The binder covers one face of the N-terminal helix of a DUF4440 domain-containing protein from a Candidatus Melainabacteria bacterium, along with part of a neighbouring strand. This surface mixes threonines, glutamines and a tyrosine with several acidic side chains.

Target sequence: MDTTTVQYEIQVLEDKLVEAELRPDPNFFQTYLDDNAIMVNEGNAAMMKDKVVAAHQPGAGPKFTRVEMFDMQIIDHGTAAVVVCNGEYEMPGKTHKLKFTRTWVKKPEGWRIVSGTVA

Starting minibinder, 92 residues: MTKEEIRKELLRRLYELIVKIRRQIRRIQYLGPEKVPTLKKKLEEFEKEYEEIKKLIEEYGVVDEEVQKFMDDAEEFLKELKELIEELEKSQ

Predicted complex (target, then binder):
């Protein structure tokens, strides 16, 4: 598959991820996190899929008024793609400025996130 | 440049244009009607870039199923952005 096509497929999914962070939408994470996905926030214990999905239930965490990603790089590794980007998550009185990495793997059912970090 | 190299470059330009259009579609929900003139200017710039890319794709004969999909998507997103700008303008 062409590198530009991999980048486009991942960009579409990353756009959906931004919406899922904002709403929030736990169903995105239920679908697109691999069952063995591991997510790490700097300085915190790693989170497995069930905890990530739970954290995105309405009311489970802070309510964001704006979520944006920018400076995104999508690096094609064939059946895997690595994403690096900056993000801003706004809530009343505070804006979090974050840096993300995410690794997507192409599985028979489609792309799935297998790992991510936030700092 | 070979025909394949031209195809790859034009596909890359389409991809980057689509990313810019989609980002503007997402951002418009945070903007007020005072931004309509700026948004219309950006839309005109996006439309011009798309037409330039489309003309080159046709000129070099590099259309295929994948290129056509990117073109169809770009046209759909341009239409969506235009409609969103019109809705924002009406909210004045």
């Amino acid at each position: 598959m062409d590198t530009t096509t991999v980048q486009y497929e991942i960009q579409v999914l990353e756009d959906k991820l931004v919406e899922a962070e904002l709403r929030p939408d736990p169903n995105f994470f239920q679908t697109y996190l691999d069952d063995n996905a591991i997510m790490v926030n700097e300085g915190n214990a790693a989170m497995m899929k069930d905890k990530v999905v739970a954290a995105h239930q309405p009311g489970a965490g802070p309510k964001f008024t704006r979520v944006e990603m920018f400076d995104m790089q999508i690096i094609d590794h064939g059946t895997a793609a690595v994403v690096v980007c900056n993000g801003e998550y706004e809530m009343p009185g505070k804006t979090h400025k974050l840096k993300f990495t995410r690794t997507w793997v192409k599985k028979p059912e489609g792309w799935r996130i297998v790992s991510g970090t936030v700092a | 440049m070979t025909k394949e190299e031209i195809r790859k470059e034009l596909l890359r330009r389409l991809y980057e244009l689509i990313v810019k259009i989609r980002r503007q579609i997402r951002r418009i929900q945070y903007l007020g009607p005072e931004k309509v003139p700026t948004l219309k200017k950006k839309l005109e710039e996006f439309e011009k870039e798309y037409e330039e890319i489309k003309k080159l794709i046709e000129e070099y004969g590099v259309v295929d199923e994948e290129v056509q999909k990117f073109m169809d998507d770009a046209e759909e997103f341009l239409k969506e952005l235009k409609e969103l700008i019109e809705e924002l303008e009406k909210s004045q």

Every structure and every statement about binding here comes from computation, not measurement.

At the start, the binder's first helix lays L11, Y15, I18 and V19 against target T4, Q7, Y8 and Q11. Further along, its R22 and R26 form salt bridges with target D15, while R27 and Y30 reach E68 and R66 on the target's strand. The binder's third helix adds E66, F70 and D73 around target T4, T5 and Y8. Each step is compared with the parent, the best design up to that point.

The first step is Q29R, late in the first helix, where the glutamine only grazes target E19 and L22. Predicted binding is improved, and the mutation is kept. R29 forms a salt bridge with target E19, so the gain probably comes from giving that carboxylate a long, positively charged partner.

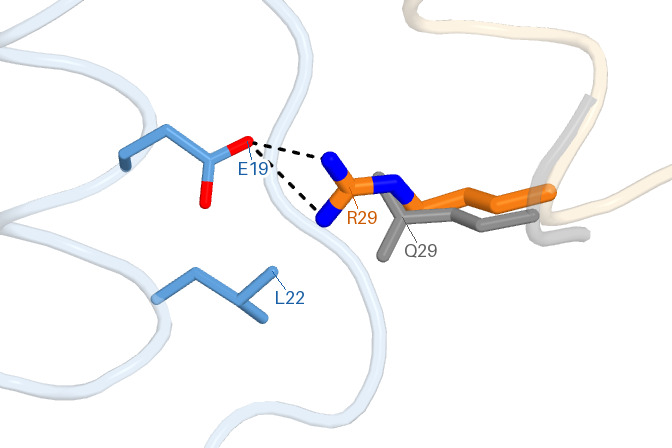
Q29R beside target E19 and L22, with the old side chain in gray, the new one in orange and target residues in blue. Only one of the repeated predictions is pictured each time, with dashes for its possible hydrogen bonds; the description keeps to bonds found in a majority of the models.

Next come L11K, Y15F and K42Y. L11 rests on target T4, Y15 lies across T4, Q7 and Y8, and K42, in the second helix, has no lasting target contact. The modelled interface improves, and all three enter the parent. K11 makes a salt bridge to target D2 and a hydrogen bond to T5, F15 keeps the tyrosine's partners and adds Q11, and Y42 stays unengaged. The lysine's polar contacts are a plausible cause, though its effect is not isolated.

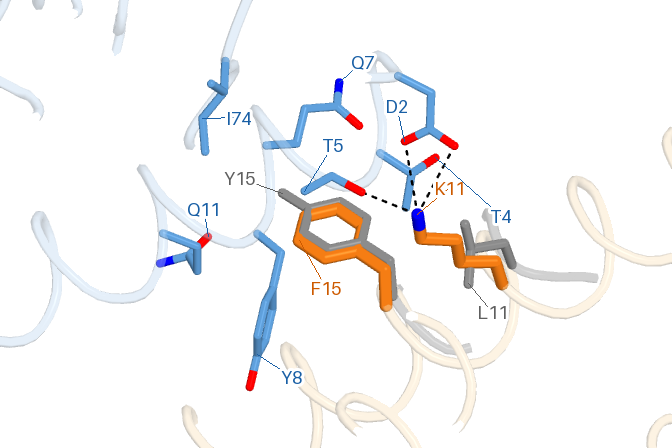
Y15F and L11K with target D2, T4, T5, Q7, Y8 and Q11.

R7F, F15I and Y30L span the first helix. In the parent, R7 pairs with target D2, F15 covers T4, Q7, Y8 and Q11, and Y30 leans on R66 and E68. The predicted loss is large, and the parent stands. The variant cannot be placed reliably on the target, so its contacts are unknown. Losing a charge pair and both aromatic contacts may remove too much at once.

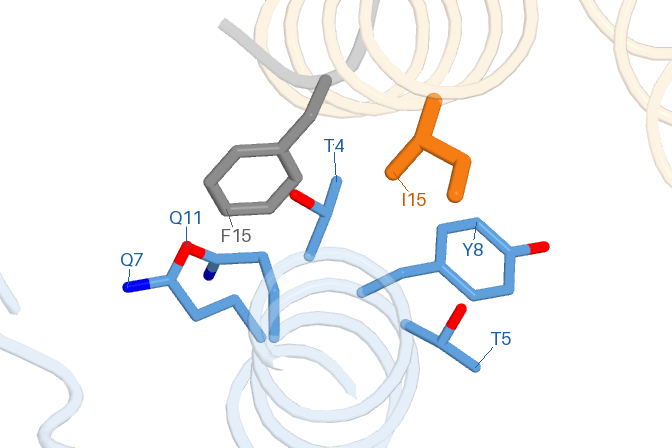
F15I among target T4, T5, Q7, Y8 and Q11.

R12K, R22Y and Y30F alter a faint contact with target T4, a salt bridge to D15 and the packing on R66 and E68, respectively. Predicted affinity falls sharply, and the set is dropped. The binder shifts: Y22 touches target V12 and hydrogen-bonds to D15, K12 and F30 have no steady partners, and K11 loses its bonds to D2 and T5. New packing elsewhere, including F77 on target Y8, apparently fails to compensate.

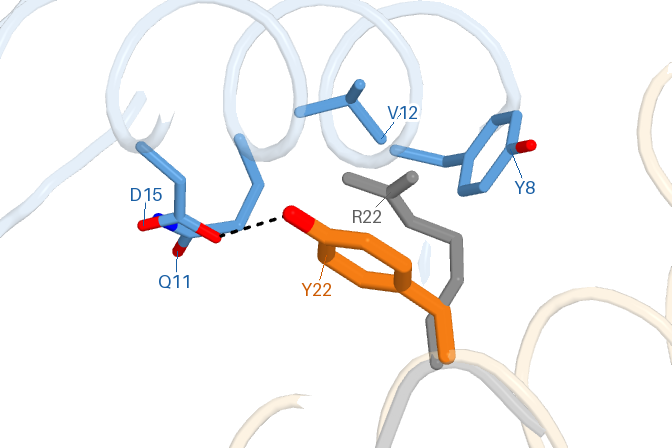
R22Y near target Y8, Q11, V12 and D15, with the parent overlaid on the variant's pose.

The following step combines R22G with E66D and F70M in the third helix. R22 pairs with target D15, E66 hydrogen-bonds to T5 while lying near the like-charged D2, and F70 sits on T4 and Y8. Predicted binding is essentially unchanged, so the parent stays. G22 gives up target D15, M70 retains only Y8, and D66 holds T5 without crowding D2. Less repulsion might offset the lost contacts, and the R22 salt bridge appears dispensable in this combination.

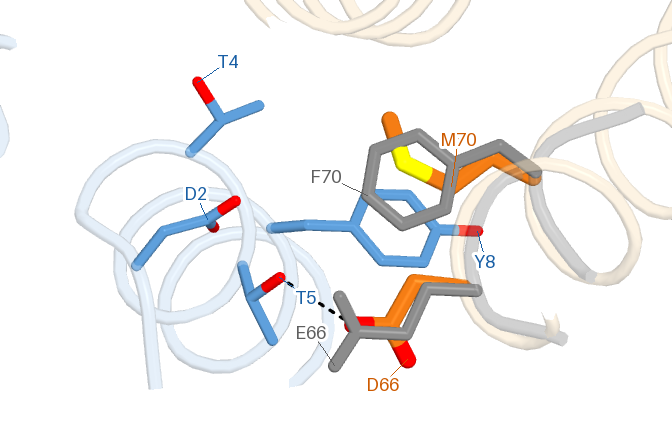
F70M and E66D beside target D2, T4, T5 and Y8.

R22M and R27I replace arginines paired with target D15 and E68, while F77L changes a third-helix residue that brushes Y8. The modelled interface deteriorates badly, and none is retained. M22 still touches target D15, but I27 and L77 have no steady contact. The binder moves, its own R23 takes over target E68, and K11 loses D2 and T5. Uncharged side chains probably suit this acidic stretch poorly.

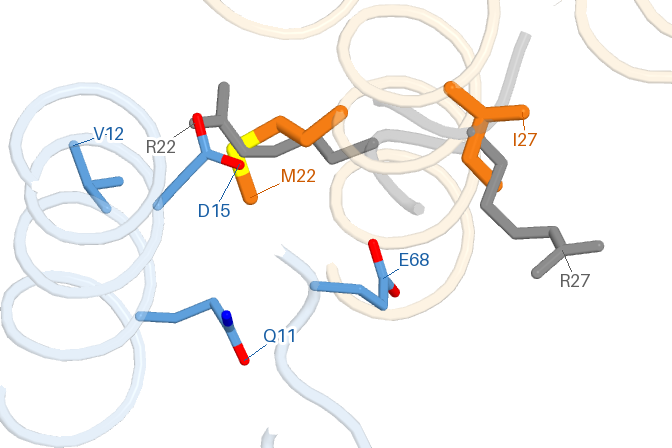
R22M and R27I with target Q11, V12, D15 and E68.

F15I and R22Y now appear together with Y30V, replacing the ring beside target Y8, an arginine on D15 and the ring on R66 and E68. Predicted binding is greatly reduced, and the parent is kept. No dependable pose emerges. Short, branched side chains may cover these surfaces less well than rings, but the mutations cannot be judged separately.

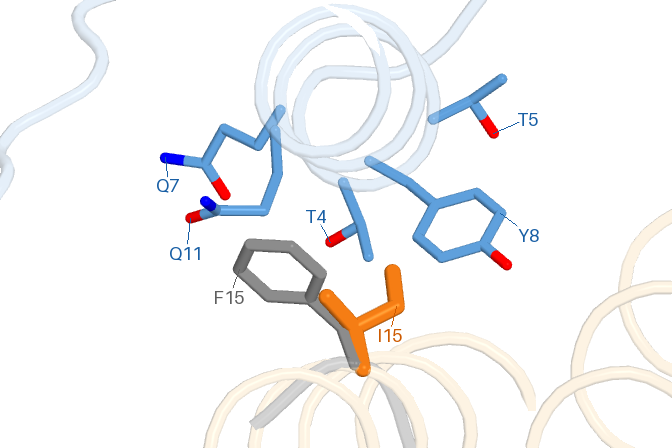
F15I near target T4, T5, Q7, Y8 and Q11, with the variant overlaid on the parent's pose.

Another step joins L31Y, in a loop, and K55R, in the second helix, to E66D. Of the old residues only E66 engages the target, bonding to T5 close to D2. The result is a predicted gain, and all three carry forward. Y31 and R55 make no steady contact, and D66 loses the hydrogen bond while remaining near target D2. These contacts do not explain the gain.

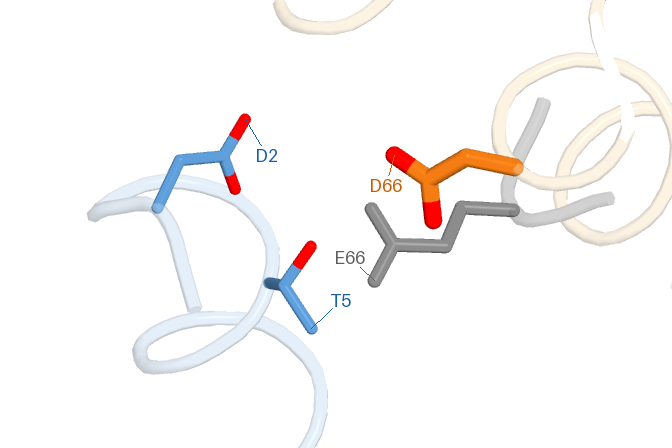
E66D next to target D2 and T5.

F70M is then made alone, replacing the ring that lies on target T4 and Y8. Predicted affinity falls, and F70 stays. The methionine reaches only target Y8, and R26 loses its packing on D15, although F15 gains Q11 and D66 trades its closeness to D2 for a bond to T5. Reduced coverage of target T4 may be the cost in this background.

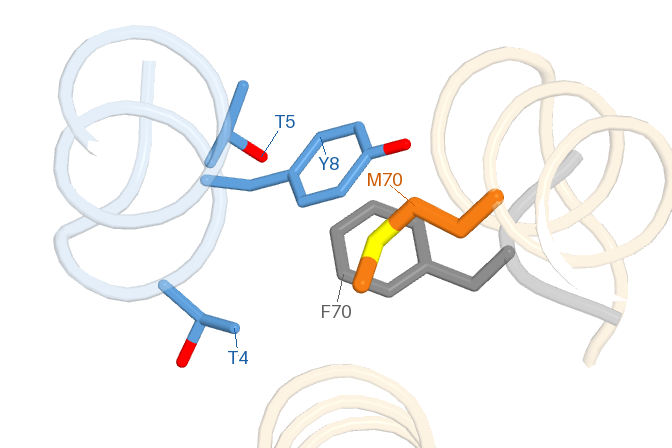
F70M against target T4, T5 and Y8.

R12Q, R29N and F70H follow. R12 skims target T4, and F70 covers T4 and Y8. R29 pairs with target E19 and rests on L22, near the target's positive R23. The set is expected to hurt considerably and is discarded. In a shifted pose, Q12 grazes target M1 and T3, N29 keeps only L22, and H70 only Y8. Binder R22 now pairs with target E19, and K11 loses its contacts, suggesting that R29 may help hold the helices in register.

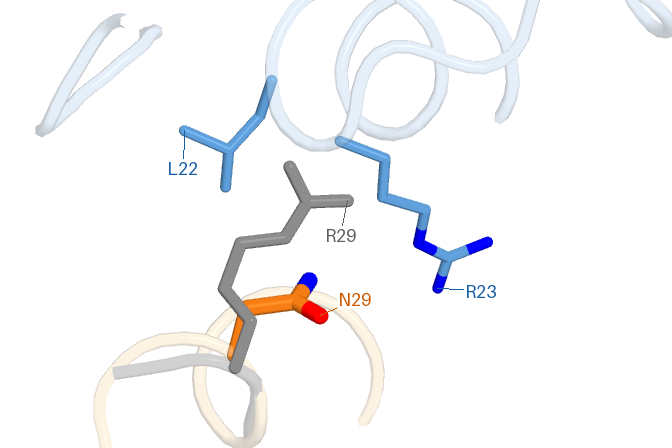
R29N near target L22 and R23, with the parent overlaid on the variant's pose.

R12N, R26V and R27H each remove a first-helix arginine: R12 lightly touches target T4, R26 pairs with D15, and R27 with E68. Predicted affinity drops steeply, leaving the parent in place. The pose is too uncertain to read contacts from. A likely cause is the loss of positive charge opposite the target's acids, since valine has none and histidine is mostly neutral.

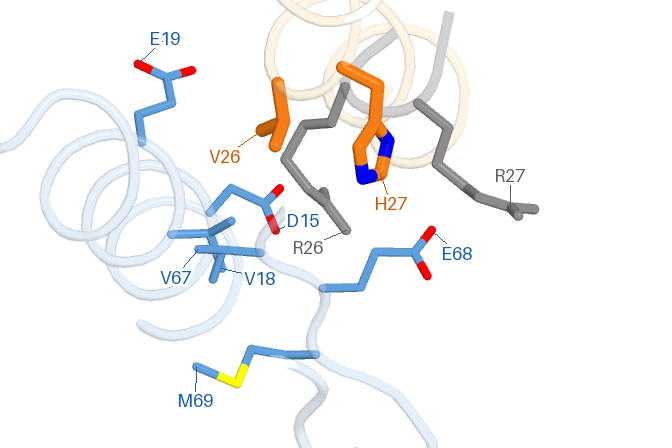
R26V and R27H with target D15, V18, E19, V67, E68 and M69.

With K11E, F15V and R22Y, the changes fall on the lysine that meets target D2, T4 and T5, the ring over T4, Q7 and Y8, and an arginine paired with D15. A large predicted loss follows, and the variant is set aside. It has no trustworthy placement. Glutamate could repel target D2, and valine would fill much less space than the ring.

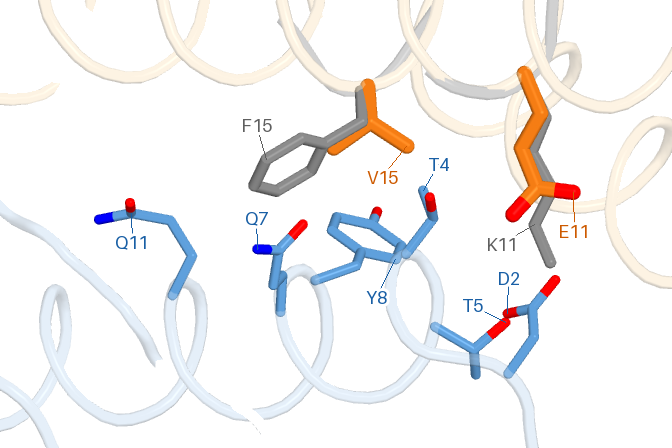
F15V and K11E near target D2, T4, T5, Q7, Y8 and Q11, with the variant overlaid on the parent's pose.

K69L changes a third-helix residue with no lasting target contact. Predicted binding is reduced, so the lysine remains. L69 is equally unengaged, and D66 gains a hydrogen bond to target T5, which leaves the loss unexplained.

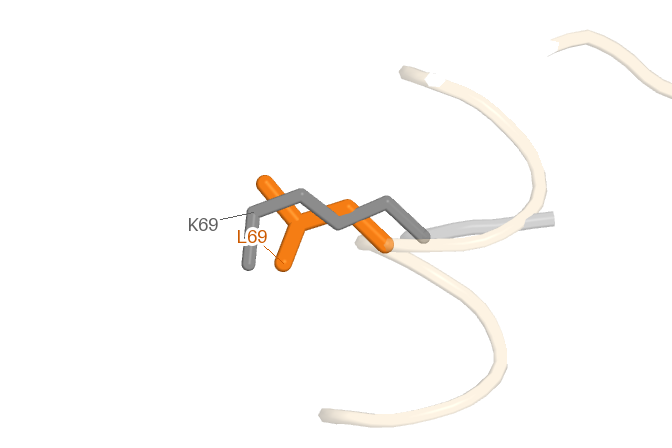
K69L, with no target residue near enough to draw.

F15Y restores the hydroxyl to the ring lying over target T4, Q7 and Y8. Predicted affinity holds about level, and the parent keeps F15. Tyrosine touches the same residues, so the ring seems to matter more than the hydroxyl. This also suggests that Y15F contributed little to the earlier gain.

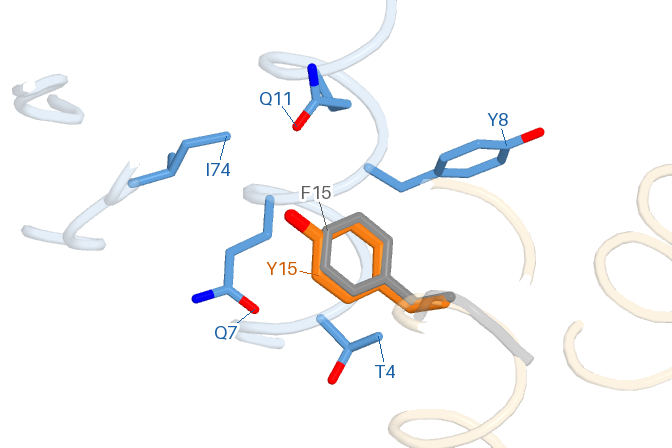
F15Y beside target T4, Q7, Y8 and I74.

K11H, F15Q and R29Y act on both ends of the first helix's contact face. K11 meets target D2, T4 and T5, F15 covers T4, Q7 and Y8, and R29 engages E19 and L22. The modelled interface deteriorates severely, and the parent is retained. No convincing pose is found, perhaps because salt bridges at both ends disappear along with the phenyl ring between them.

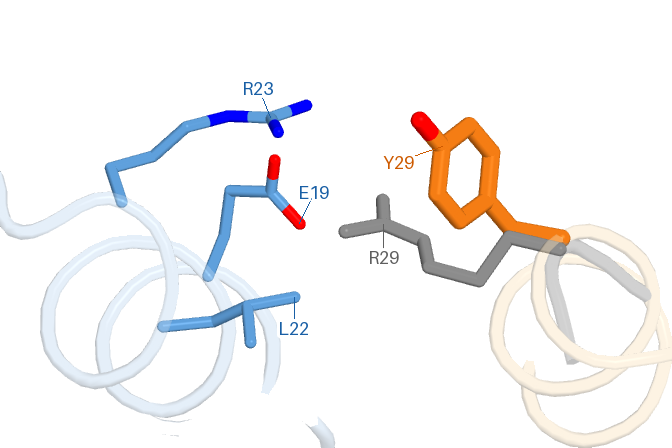
R29Y near target E19, L22 and R23, with the variant overlaid on the parent's pose.

R12Q and F70M return, this time with F77K. R12 and F77 only brush target T4 and Y8, respectively, while F70 lies on both. Predicted affinity rises, and all three are kept. Q12 hydrogen-bonds to target T4, M70 rests on Y8, and K77 has no steady partner. F15 also gains target Q11, and D66 bonds to T5, clear of D2. Since F70M alone brings a predicted loss, its companions seem to make the difference, possibly with Q12 replacing the lost T4 contact.

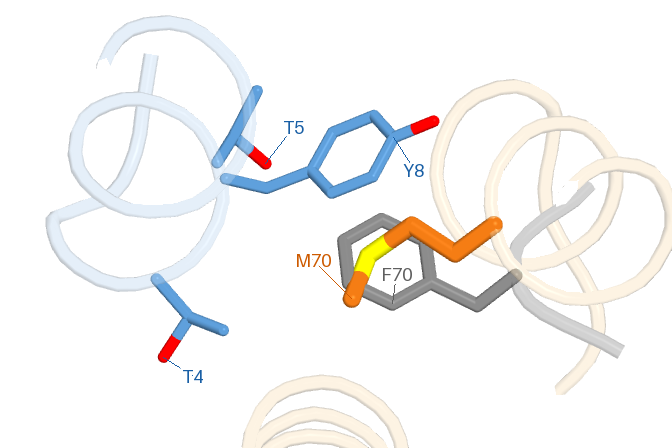
F70M alongside target T4, T5 and Y8.

This is the best design overall, with predicted binding far above the start and a confidently modelled interface. It carries L11K, R12Q, Y15F, Q29R, L31Y, K42Y, K55R, E66D, F70M and F77K.

Final sequence: MTKEEIRKELKQRLFELIVKIRRQIRRIRYYGPEKVPTLKKYLEEFEKEYEEIKRLIEEYGVVDEDVQKMMDDAEEKLKELKELIEELEKSQ

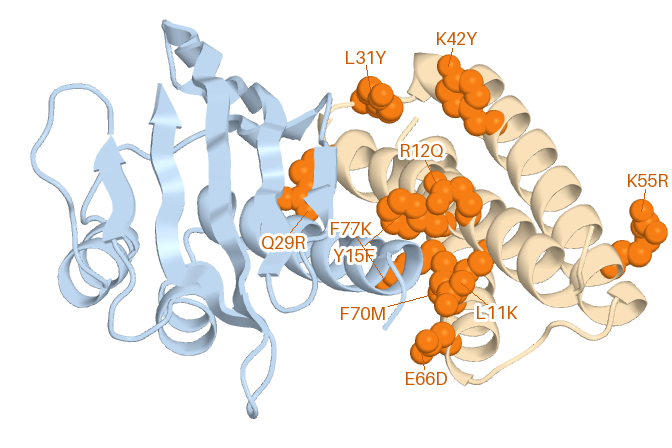
The final complex, with the target in pale blue, the binder in pale orange and side chains that differ from the start as orange spheres.

The predictions favor a binder helix with an aromatic contact flanked by positive charge. Position 15 takes phenylalanine or tyrosine against target T4, Q7 and Y8, supported by I18 on Y8 and V19 on Q11. On one side, lysine at 11 suits target D2 and T5, and glutamine at 12 can bond to T4. On the other, arginines at 26, 27 and 29 match target D15, E68 and E19, while Y30 rests on R66 and bonds to the V67 backbone. R22 also pairs with target D15, though one variant does without it. From the third helix, D66 meets target T5, while D73 and a hydrophobic residue at 70 cover Y8, with methionine favored only alongside Q12 and K77.

The predictions disfavor stripping the charges that face the target's acids, putting a non-aromatic residue at 15 or tyrosine at 22, and replacing Y30. These warnings all come from combined mutations, so the cost of each alone remains uncertain. Positions without target contacts also deserve care, as the predicted loss from K69L shows.